# Point mutations in a minibinder designed against MraZ

The starting design was an 84-residue minibinder, modelled with its second and third helices lying against strands, loops and a helical segment of the transcriptional regulator MraZ from the FCB group of bacteria. All structures and binding outcomes came from computed predictions, not measurements.

Target sequence: MANFMGSYTYSVDHKGRVSIPTKFRKYIDEDADDALIITRGLDGCLFAYTIDEWQRIDERLRALPVTQRNTRVFVRMLTATAISVTLDKQGRIAIPRGLLELAGIESDVLFVGTLDHFELWNPSEYDQLMNESGQSYESIAETILM

Starting binder sequence: SKLAERLTSIYEKLKLEVKNPKLAPQLYLALDELEDQGLKDLADELSKVIEGFMEIDEDPNPSKATIDATFKKFKSTIEKVAAQ

Predicted complex (target, then binder):
Amino acid sequence: MANFMGSYTYSVDHKGRVSIPTKFRKYIDEDADDALIITRGLDGCLFAYTIDEWQRIDERLRALPVTQRNTRVFVRMLTATAISVTLDKQGRIAIPRGLLELAGIESDVLFVGTLDHFELWNPSEYDQLMNESGQSYESIAETILM
Amino acid sequence: SKLAERLTSIYEKLKLEVKNPKLAPQLYLALDELEDQGLKDLADELSKVIEGFMEIDEDPNPSKATIDATFKKFKSTIEKVAAQ
Repeated sequence: MANFMGSYTYSVDHKGRVSIPTKFRKYIDEDADDALIITRGLDGCLFAYTIDEWQRIDERLRALPVTQRNTRVFVRMLTATAISVTLDKQGRIAIPRGLLELAGIESDVLFVGTLDHFELWNPSEYDQLMNESGQSYESIAETILM
Repeated sequence: SKLAERLTSIYEKLKLEVKNPKLAPQLYLALDELEDQGLKDLADELSKVIEGFMEIDEDPNPSKATIDATFKKFKSTIEKVAAQ
């Protein structure tokens, strides 16, 4: 399925459109009208899902125990901001201003592949987050991969 | 035409430094102008040129053949725009 890897920075134009990296475009299904689901992510970014991956997310959300308050709050927060966007013929998506503002994205978008989906960041905020972690790649890898 | 002159200026800048993603907005403005003029086939050609430069930018080791083909296509598109 999708295997988004690497990072790429592209500018947002005056109409709020941004080019999707060509490396990411091959995973976006033509039969789904070249659509992506954009929603609030974690740590101040946006998440972008293919339609296929969003369907898997949907199945997981429907399996959560709705009797738990945290489940209901999470599902509401995630789905209330989720929108479908379509790539135009030139490989651009139009990101609503509300989502750009939510992620603090101004003139540039950093696209970060995270395997089954990808993320959209304000580049400066991403750099700040990664630098302020205080942990090395090696330290984190030892914790997780053990 | 003024559009062809702007595209030629961008072409020359990319010849000097092919990995120059800051020029993409200028190319998309030109693309929008072609579409506004109803020149859909030329807009589609320019879109493929832009995609080619994005692929070059995203590739750590782009081949000379790919770079040359992209510039050839760009030059062809500029000539067609100038003929409008």

On binder helix 2, Y28 hydrogen-bonded to target S19 and the Q90 backbone while resting against Q90 and R92. Binder L31 and E35 also met target Q90, and binder D32 formed a salt bridge with target R17. On helix 3, M54 lay against target Y10, S19, T22 and R25, and binder E55 touched target T22. Binder E58 sat among target Y8, Y10, P21, T22 and K23.

## P to T at position 25

Binder P25, in helix 2, only grazed target S11. Threonine was predicted to improve binding, and this mutant became the parent sequence. T25 lightly touched target Y10 and S11, and binder K22 gained a salt bridge with target D108. Removing proline, which restricts the backbone, may have let this part of the helix settle more favorably.

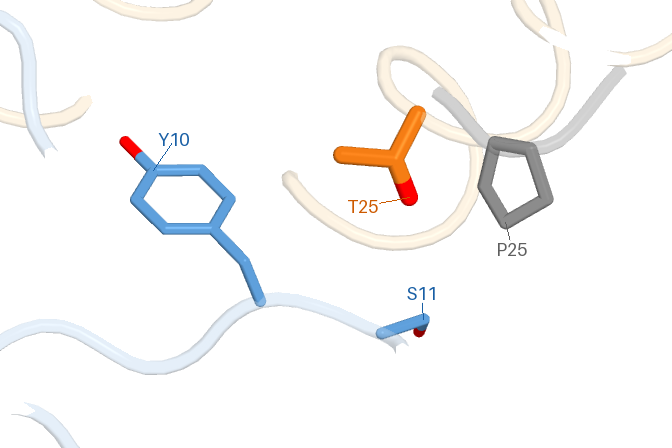
P to T at position 25 near target Y10 and S11, with the old side chain in gray, the new one in orange and target residues in blue. Here and below, any dashes link polar atoms that lie close in one sampled model; the discussion ignores those that don't recur across predictions.

## Y to S at position 28

Binder Y28 lay against target S19, Q90 and R92, hydrogen-bonding to S19 and the Q90 backbone. Serine was predicted to be tolerated, with no clear gain, and the parent sequence was kept. The backbone of S28 hydrogen-bonded to target R92, and binder D32 no longer sat near the like-charged target D13. These changes may have offset the loss of the ring.

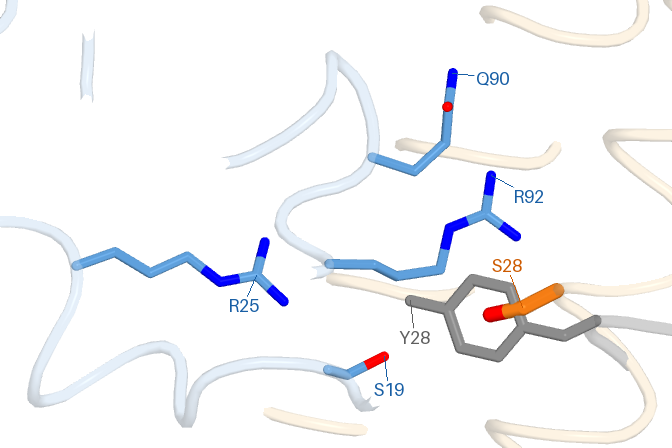
Y to S at position 28, with target S19, R25, Q90 and R92.

## E to Q at position 58

Binder E58 hydrogen-bonded to target Y10 and T22 and to the backbone of T22 and K23. Predicted affinity fell steeply with glutamine, which was not adopted. The mutant could not be placed reliably on the target. A carboxylate accepts hydrogen bonds through both oxygens, so exchanging one for an NH2 group probably spoiled the match to the target's backbone donors.

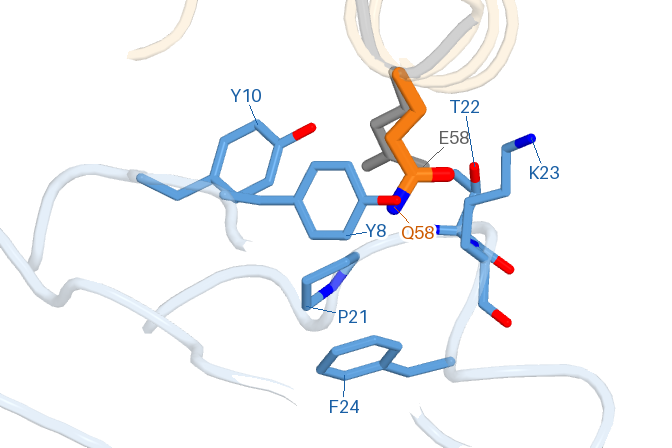
E to Q at position 58, overlaid on the parent pose with target Y8, Y10, P21, T22 and K23.

## M to L at position 54

Binder M54, in helix 3, rested against target Y10, S19 and T22. Leucine was predicted to impair binding, so methionine stayed. L54 kept target Y10 and T22 but lost S19, suggesting that a shorter, branched side chain could not span the same surface.

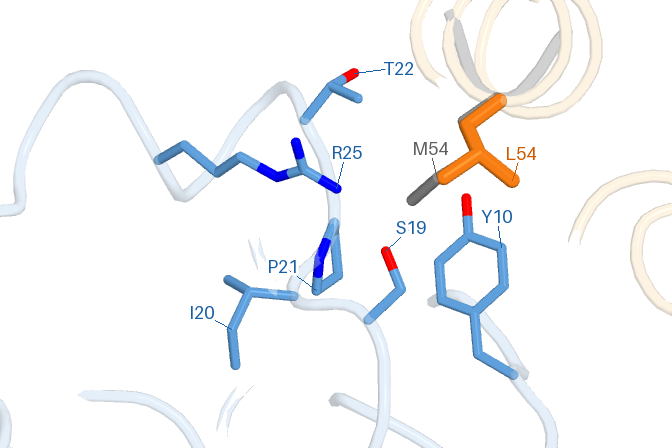
M to L at position 54, with target Y10, S19, T22 and R25.

## S to Y at position 47

Binder S47, in helix 3, made only glancing contact with target Q90. Tyrosine was predicted to be advantageous and joined T25 in the parent sequence. Y47 lay against target Q90 and hydrogen-bonded to target R25. Its ring apparently crossed a gap that serine could not, delivering a hydroxyl to the arginine.

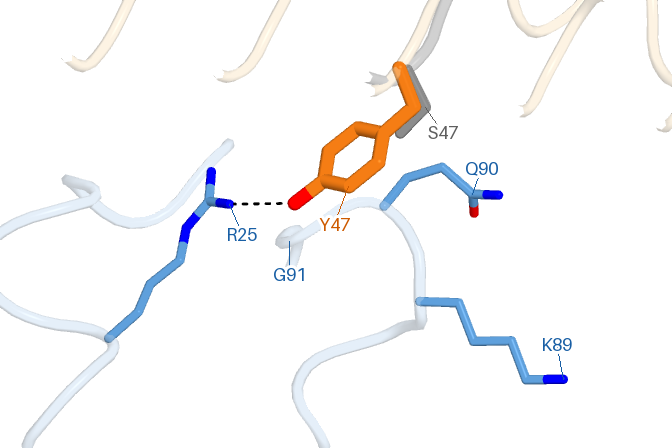
S to Y at position 47, with target R25, K89, Q90 and G91.

## D to T at position 32

Binder D32, in helix 2, formed salt bridges with target R17 and R92, although it lay near the acidic target D13. Threonine was predicted to be severely damaging and was discarded. T32 scarcely reached either arginine. Binder E35 gained a salt bridge to target R92, while binder K22 lost its own to target D108. The charge at position 32 was probably the main loss.

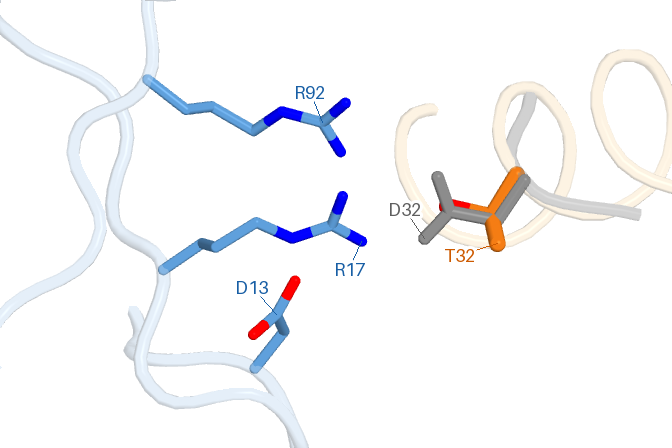
D to T at position 32, with target D13, R17 and R92.

## K to N at position 22

Binder K22, in helix 2, paired with target D108. Asparagine left predicted affinity about the same, and lysine was retained. N22 only brushed target S11, and binder Y28 lost its hydrogen bond to target S19. Neither that bond nor the salt bridge appeared to contribute much.

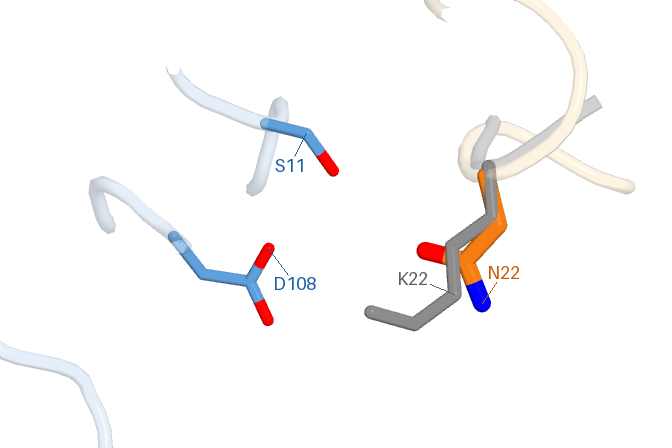
K to N at position 22, with target S11 and D108.

## P to Y at position 60

Binder P60 lay in a loop and had no persistent contact with the target. With tyrosine, predicted affinity fell sharply, and proline was kept. Y60 likewise found no lasting partner, while binder Y28 lost both its hydrogen bond and its packing with target S19. These contacts did not readily explain so large a fall; proline may have helped to shape the loop.

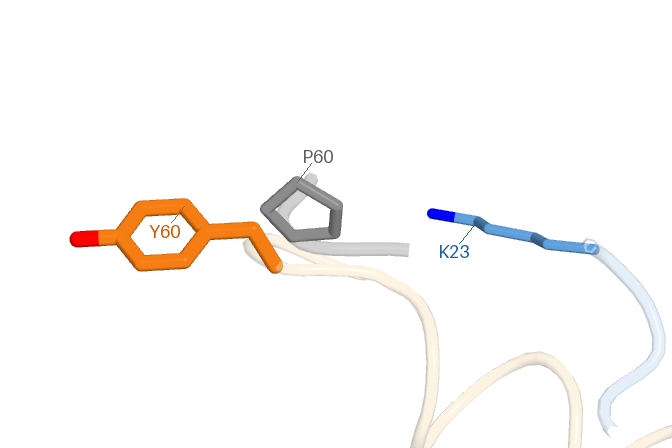
P to Y at position 60, with target K23.

## T to L at position 25

In the parent sequence, binder T25 now rested against target S11. Predicted affinity rose with leucine, which was carried forward alongside Y47. L25 contacted both target S11 and D13, so the larger nonpolar side chain probably helped by covering more of the strand.

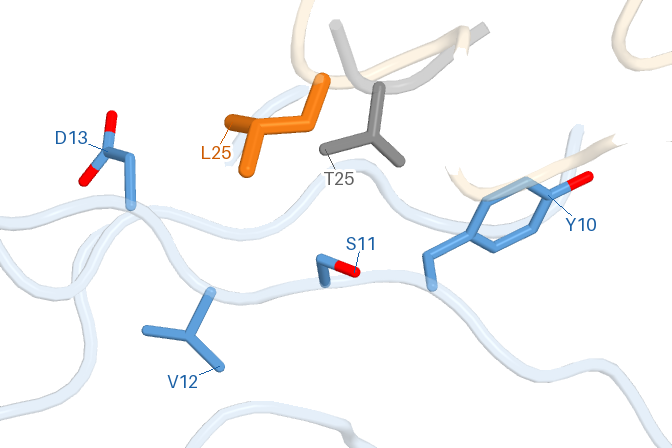
T to L at position 25, with target Y10, S11, V12 and D13.

## Y to S at position 28, with L25 and Y47

Binder Y28 still lay against target S19, Q90 and R92 and hydrogen-bonded to the Q90 backbone. In this background serine was predicted to impair binding and was not kept. Binder S28 and D32 both hydrogen-bonded to target Q90, while binder E35 ceased to, and D32 was again clear of target D13. The new bonds apparently did not replace the ring's packing. The earlier tolerance of this mutation thus did not transfer to a different parent sequence.

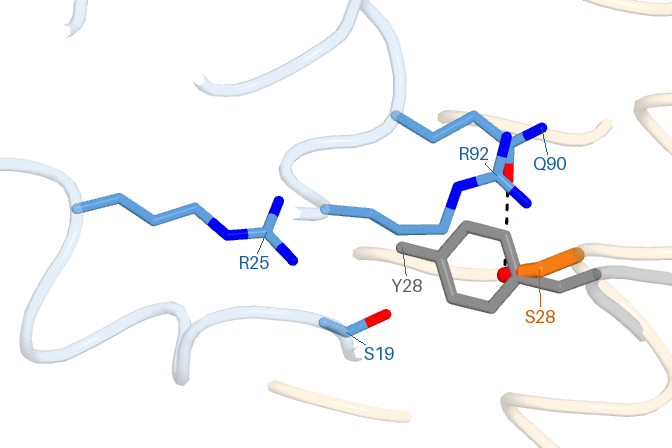
Y to S at position 28, beside target S19, R25, Q90 and R92.

## D to H at position 57

Binder D57, in helix 3, made marginal contact with target Y10. Histidine was predicted to be roughly neutral, and the parent sequence stood. H57 lay more fully against target Y10, but the added packing seemed to bring no net benefit.

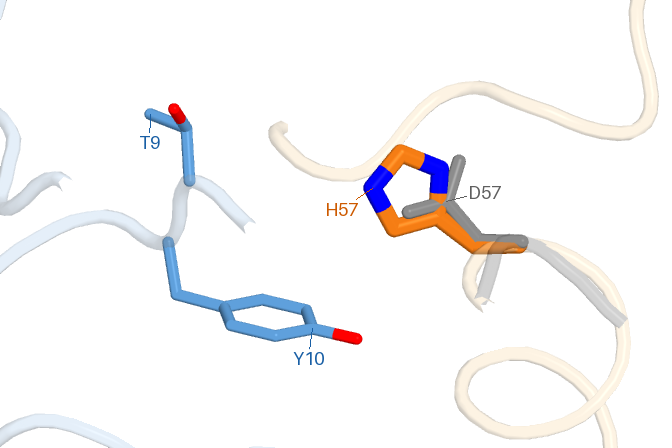
D to H at position 57, with target T9 and Y10.

## M to S at position 54

Binder M54 spanned target Y10, S19 and T22. Serine was predicted to impair binding greatly and was rejected. No dependable bound arrangement emerged. Together with the milder loss for leucine, this suggested that the site needed nonpolar bulk as well as reach, and serine offered neither.

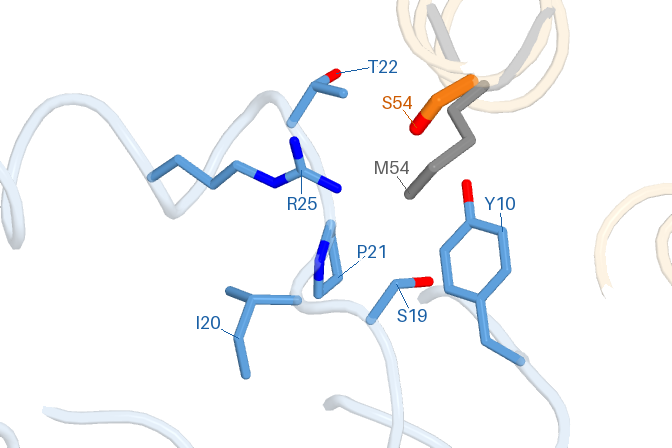
M to S at position 54, overlaid on the parent pose with target Y10, S19, T22 and R25.

## L to K at position 25

Binder L25 covered target S11 and D13. Predicted affinity fell with lysine, so leucine remained. K25 kept only the contact with target S11 and formed no salt bridge to D13. Nonpolar packing seemed more useful here than a positive charge, despite the nearby acid.

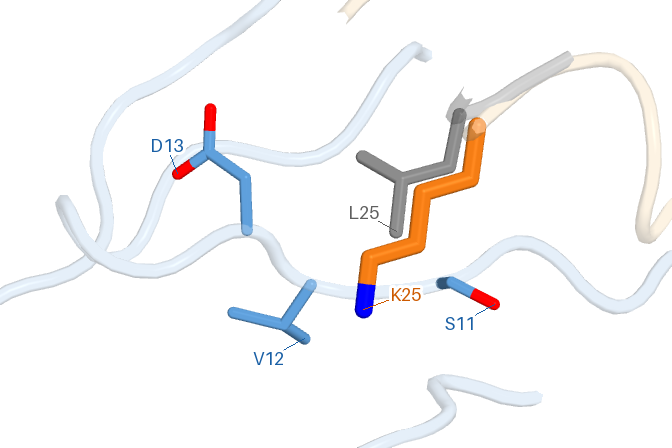
L to K at position 25, with target S11, V12 and D13.

## D to F at position 32

Binder D32 bridged target R17 and R92, close to target D13. Phenylalanine was predicted to be highly damaging, and aspartate was retained. The mutant's position on the target was uncertain. As with threonine, loss of the negative charge was the likely cause, perhaps compounded by the bulk of the ring.

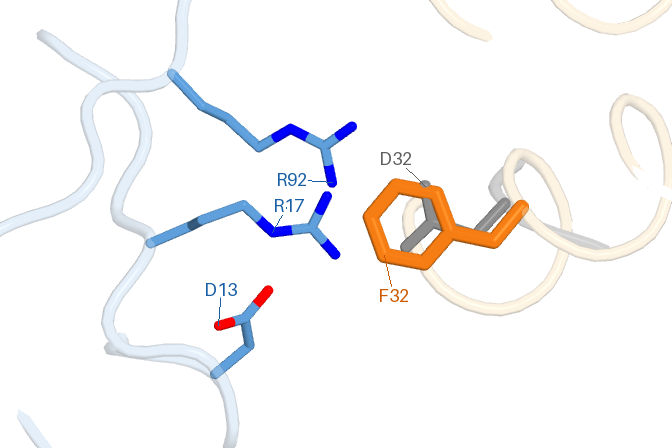
D to F at position 32, overlaid on the parent pose with target D13, R17 and R92.

## P to L at position 21

Binder P21, in helix 2, sat against target Y10. The leucine mutation was predicted to impair binding and was dropped. L21 touched both target T9 and Y10, so lost contact did not explain the result. Proline's rigidity may have suited this early part of the helix.

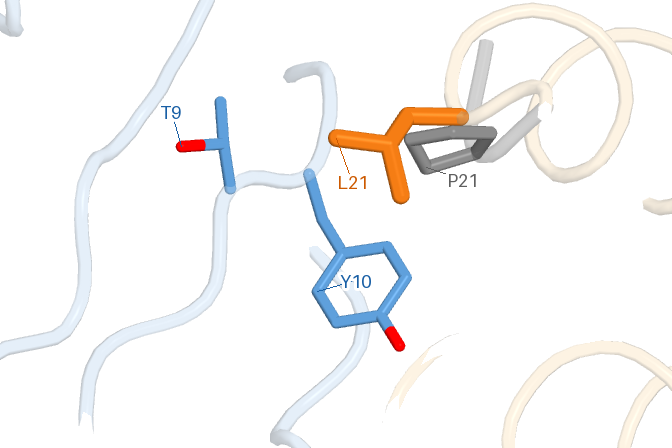
P to L at binder position 21, with target T9 and Y10.

## K to S at position 22

Binder K22 formed a salt bridge with target D108. Serine was predicted to be tolerated, leaving binding essentially unchanged, and was not carried forward. S22 made no consistent target contact. As with asparagine, the salt bridge appeared dispensable, possibly because surface ion pairs compete with water.

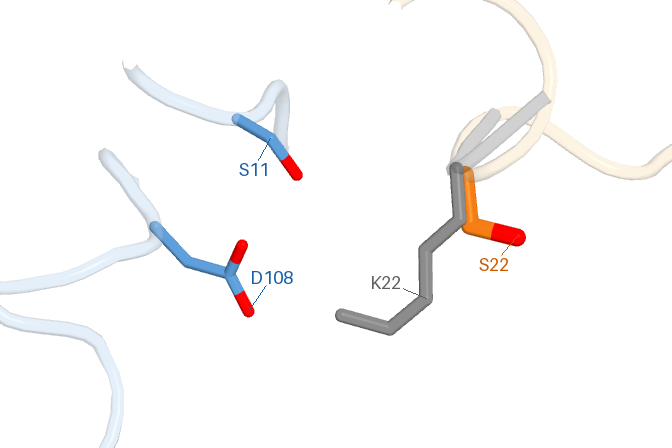
K to S at position 22, with target S11 and D108.

## E to D at position 58

Binder E58 reached the hydroxyls of target Y10 and T22 and the backbone of T22 and K23. Aspartate caused a large fall in predicted affinity and was set aside. The complex could not be modelled with confidence. Because aspartate keeps the charge but is one methylene shorter, reach probably mattered too.

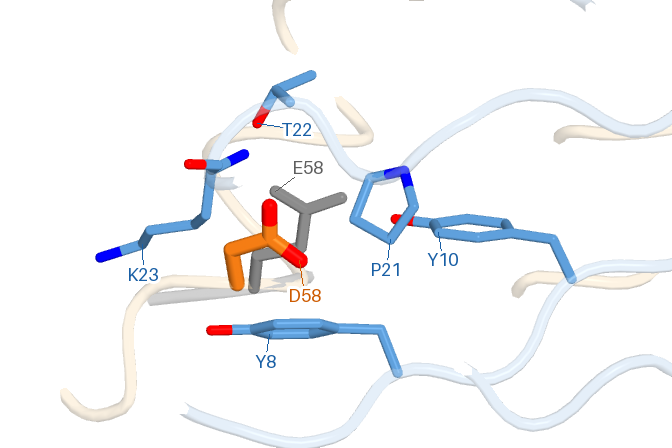
E to D at position 58, overlaid on the parent pose with target Y8, Y10, P21, T22 and K23.

## E to L at position 58

Besides making hydrogen bonds, binder E58 nestled against target Y8, P21, T22 and K23. Leucine was predicted to impair binding severely, and glutamate stayed. This mutant also lacked a well-defined binding mode. A nonpolar side chain would presumably have left the target's hydroxyls and backbone amides without a partner.

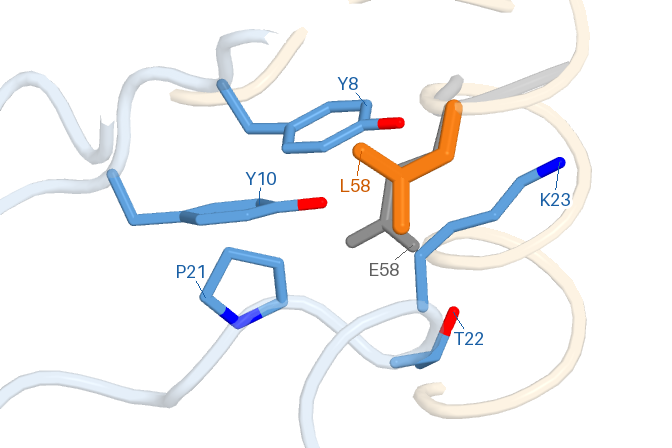
E to L at position 58, overlaid on the parent pose with target Y8, Y10, P21, T22 and K23.

## The final design: P to L at position 25 and S to Y at position 47

The best design of the series carried L25 and Y47. It was predicted to bind far better than the starting design, and its interface was modelled with confidence.

Final binder sequence: SKLAERLTSIYEKLKLEVKNPKLALQLYLALDELEDQGLKDLADELYKVIEGFMEIDEDPNPSKATIDATFKKFKSTIEKVAAQ

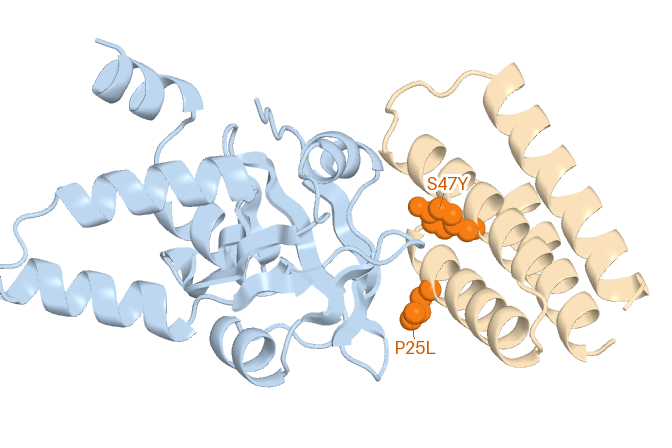
The final complex, with the target in pale blue, the binder in pale orange and side chains that differ from the start as orange spheres.

## What the predictions favored against MraZ

The predictions favored an interface carried by binder positions 58, 32 and 54. Position 58 called for both the charge and the length of glutamate, to engage target Y10, T22 and K23. Position 32 suited aspartate, facing target R17 and R92, and position 54 suited a long, flexible, nonpolar methionine across target Y10, S19 and T22.

Around these, predicted binding benefited from leucine at position 25 against target S11 and D13, tyrosine at 47 reaching target R25 and Q90, and, once those were present, keeping tyrosine at 28. Binder positions 22 and 57 accepted the mutations tried. The predictions argued against neutralizing binder D32 or E58, shortening E58 or M54, placing lysine at position 25, or replacing the binder's prolines at 21 and 60 with the larger residues tested.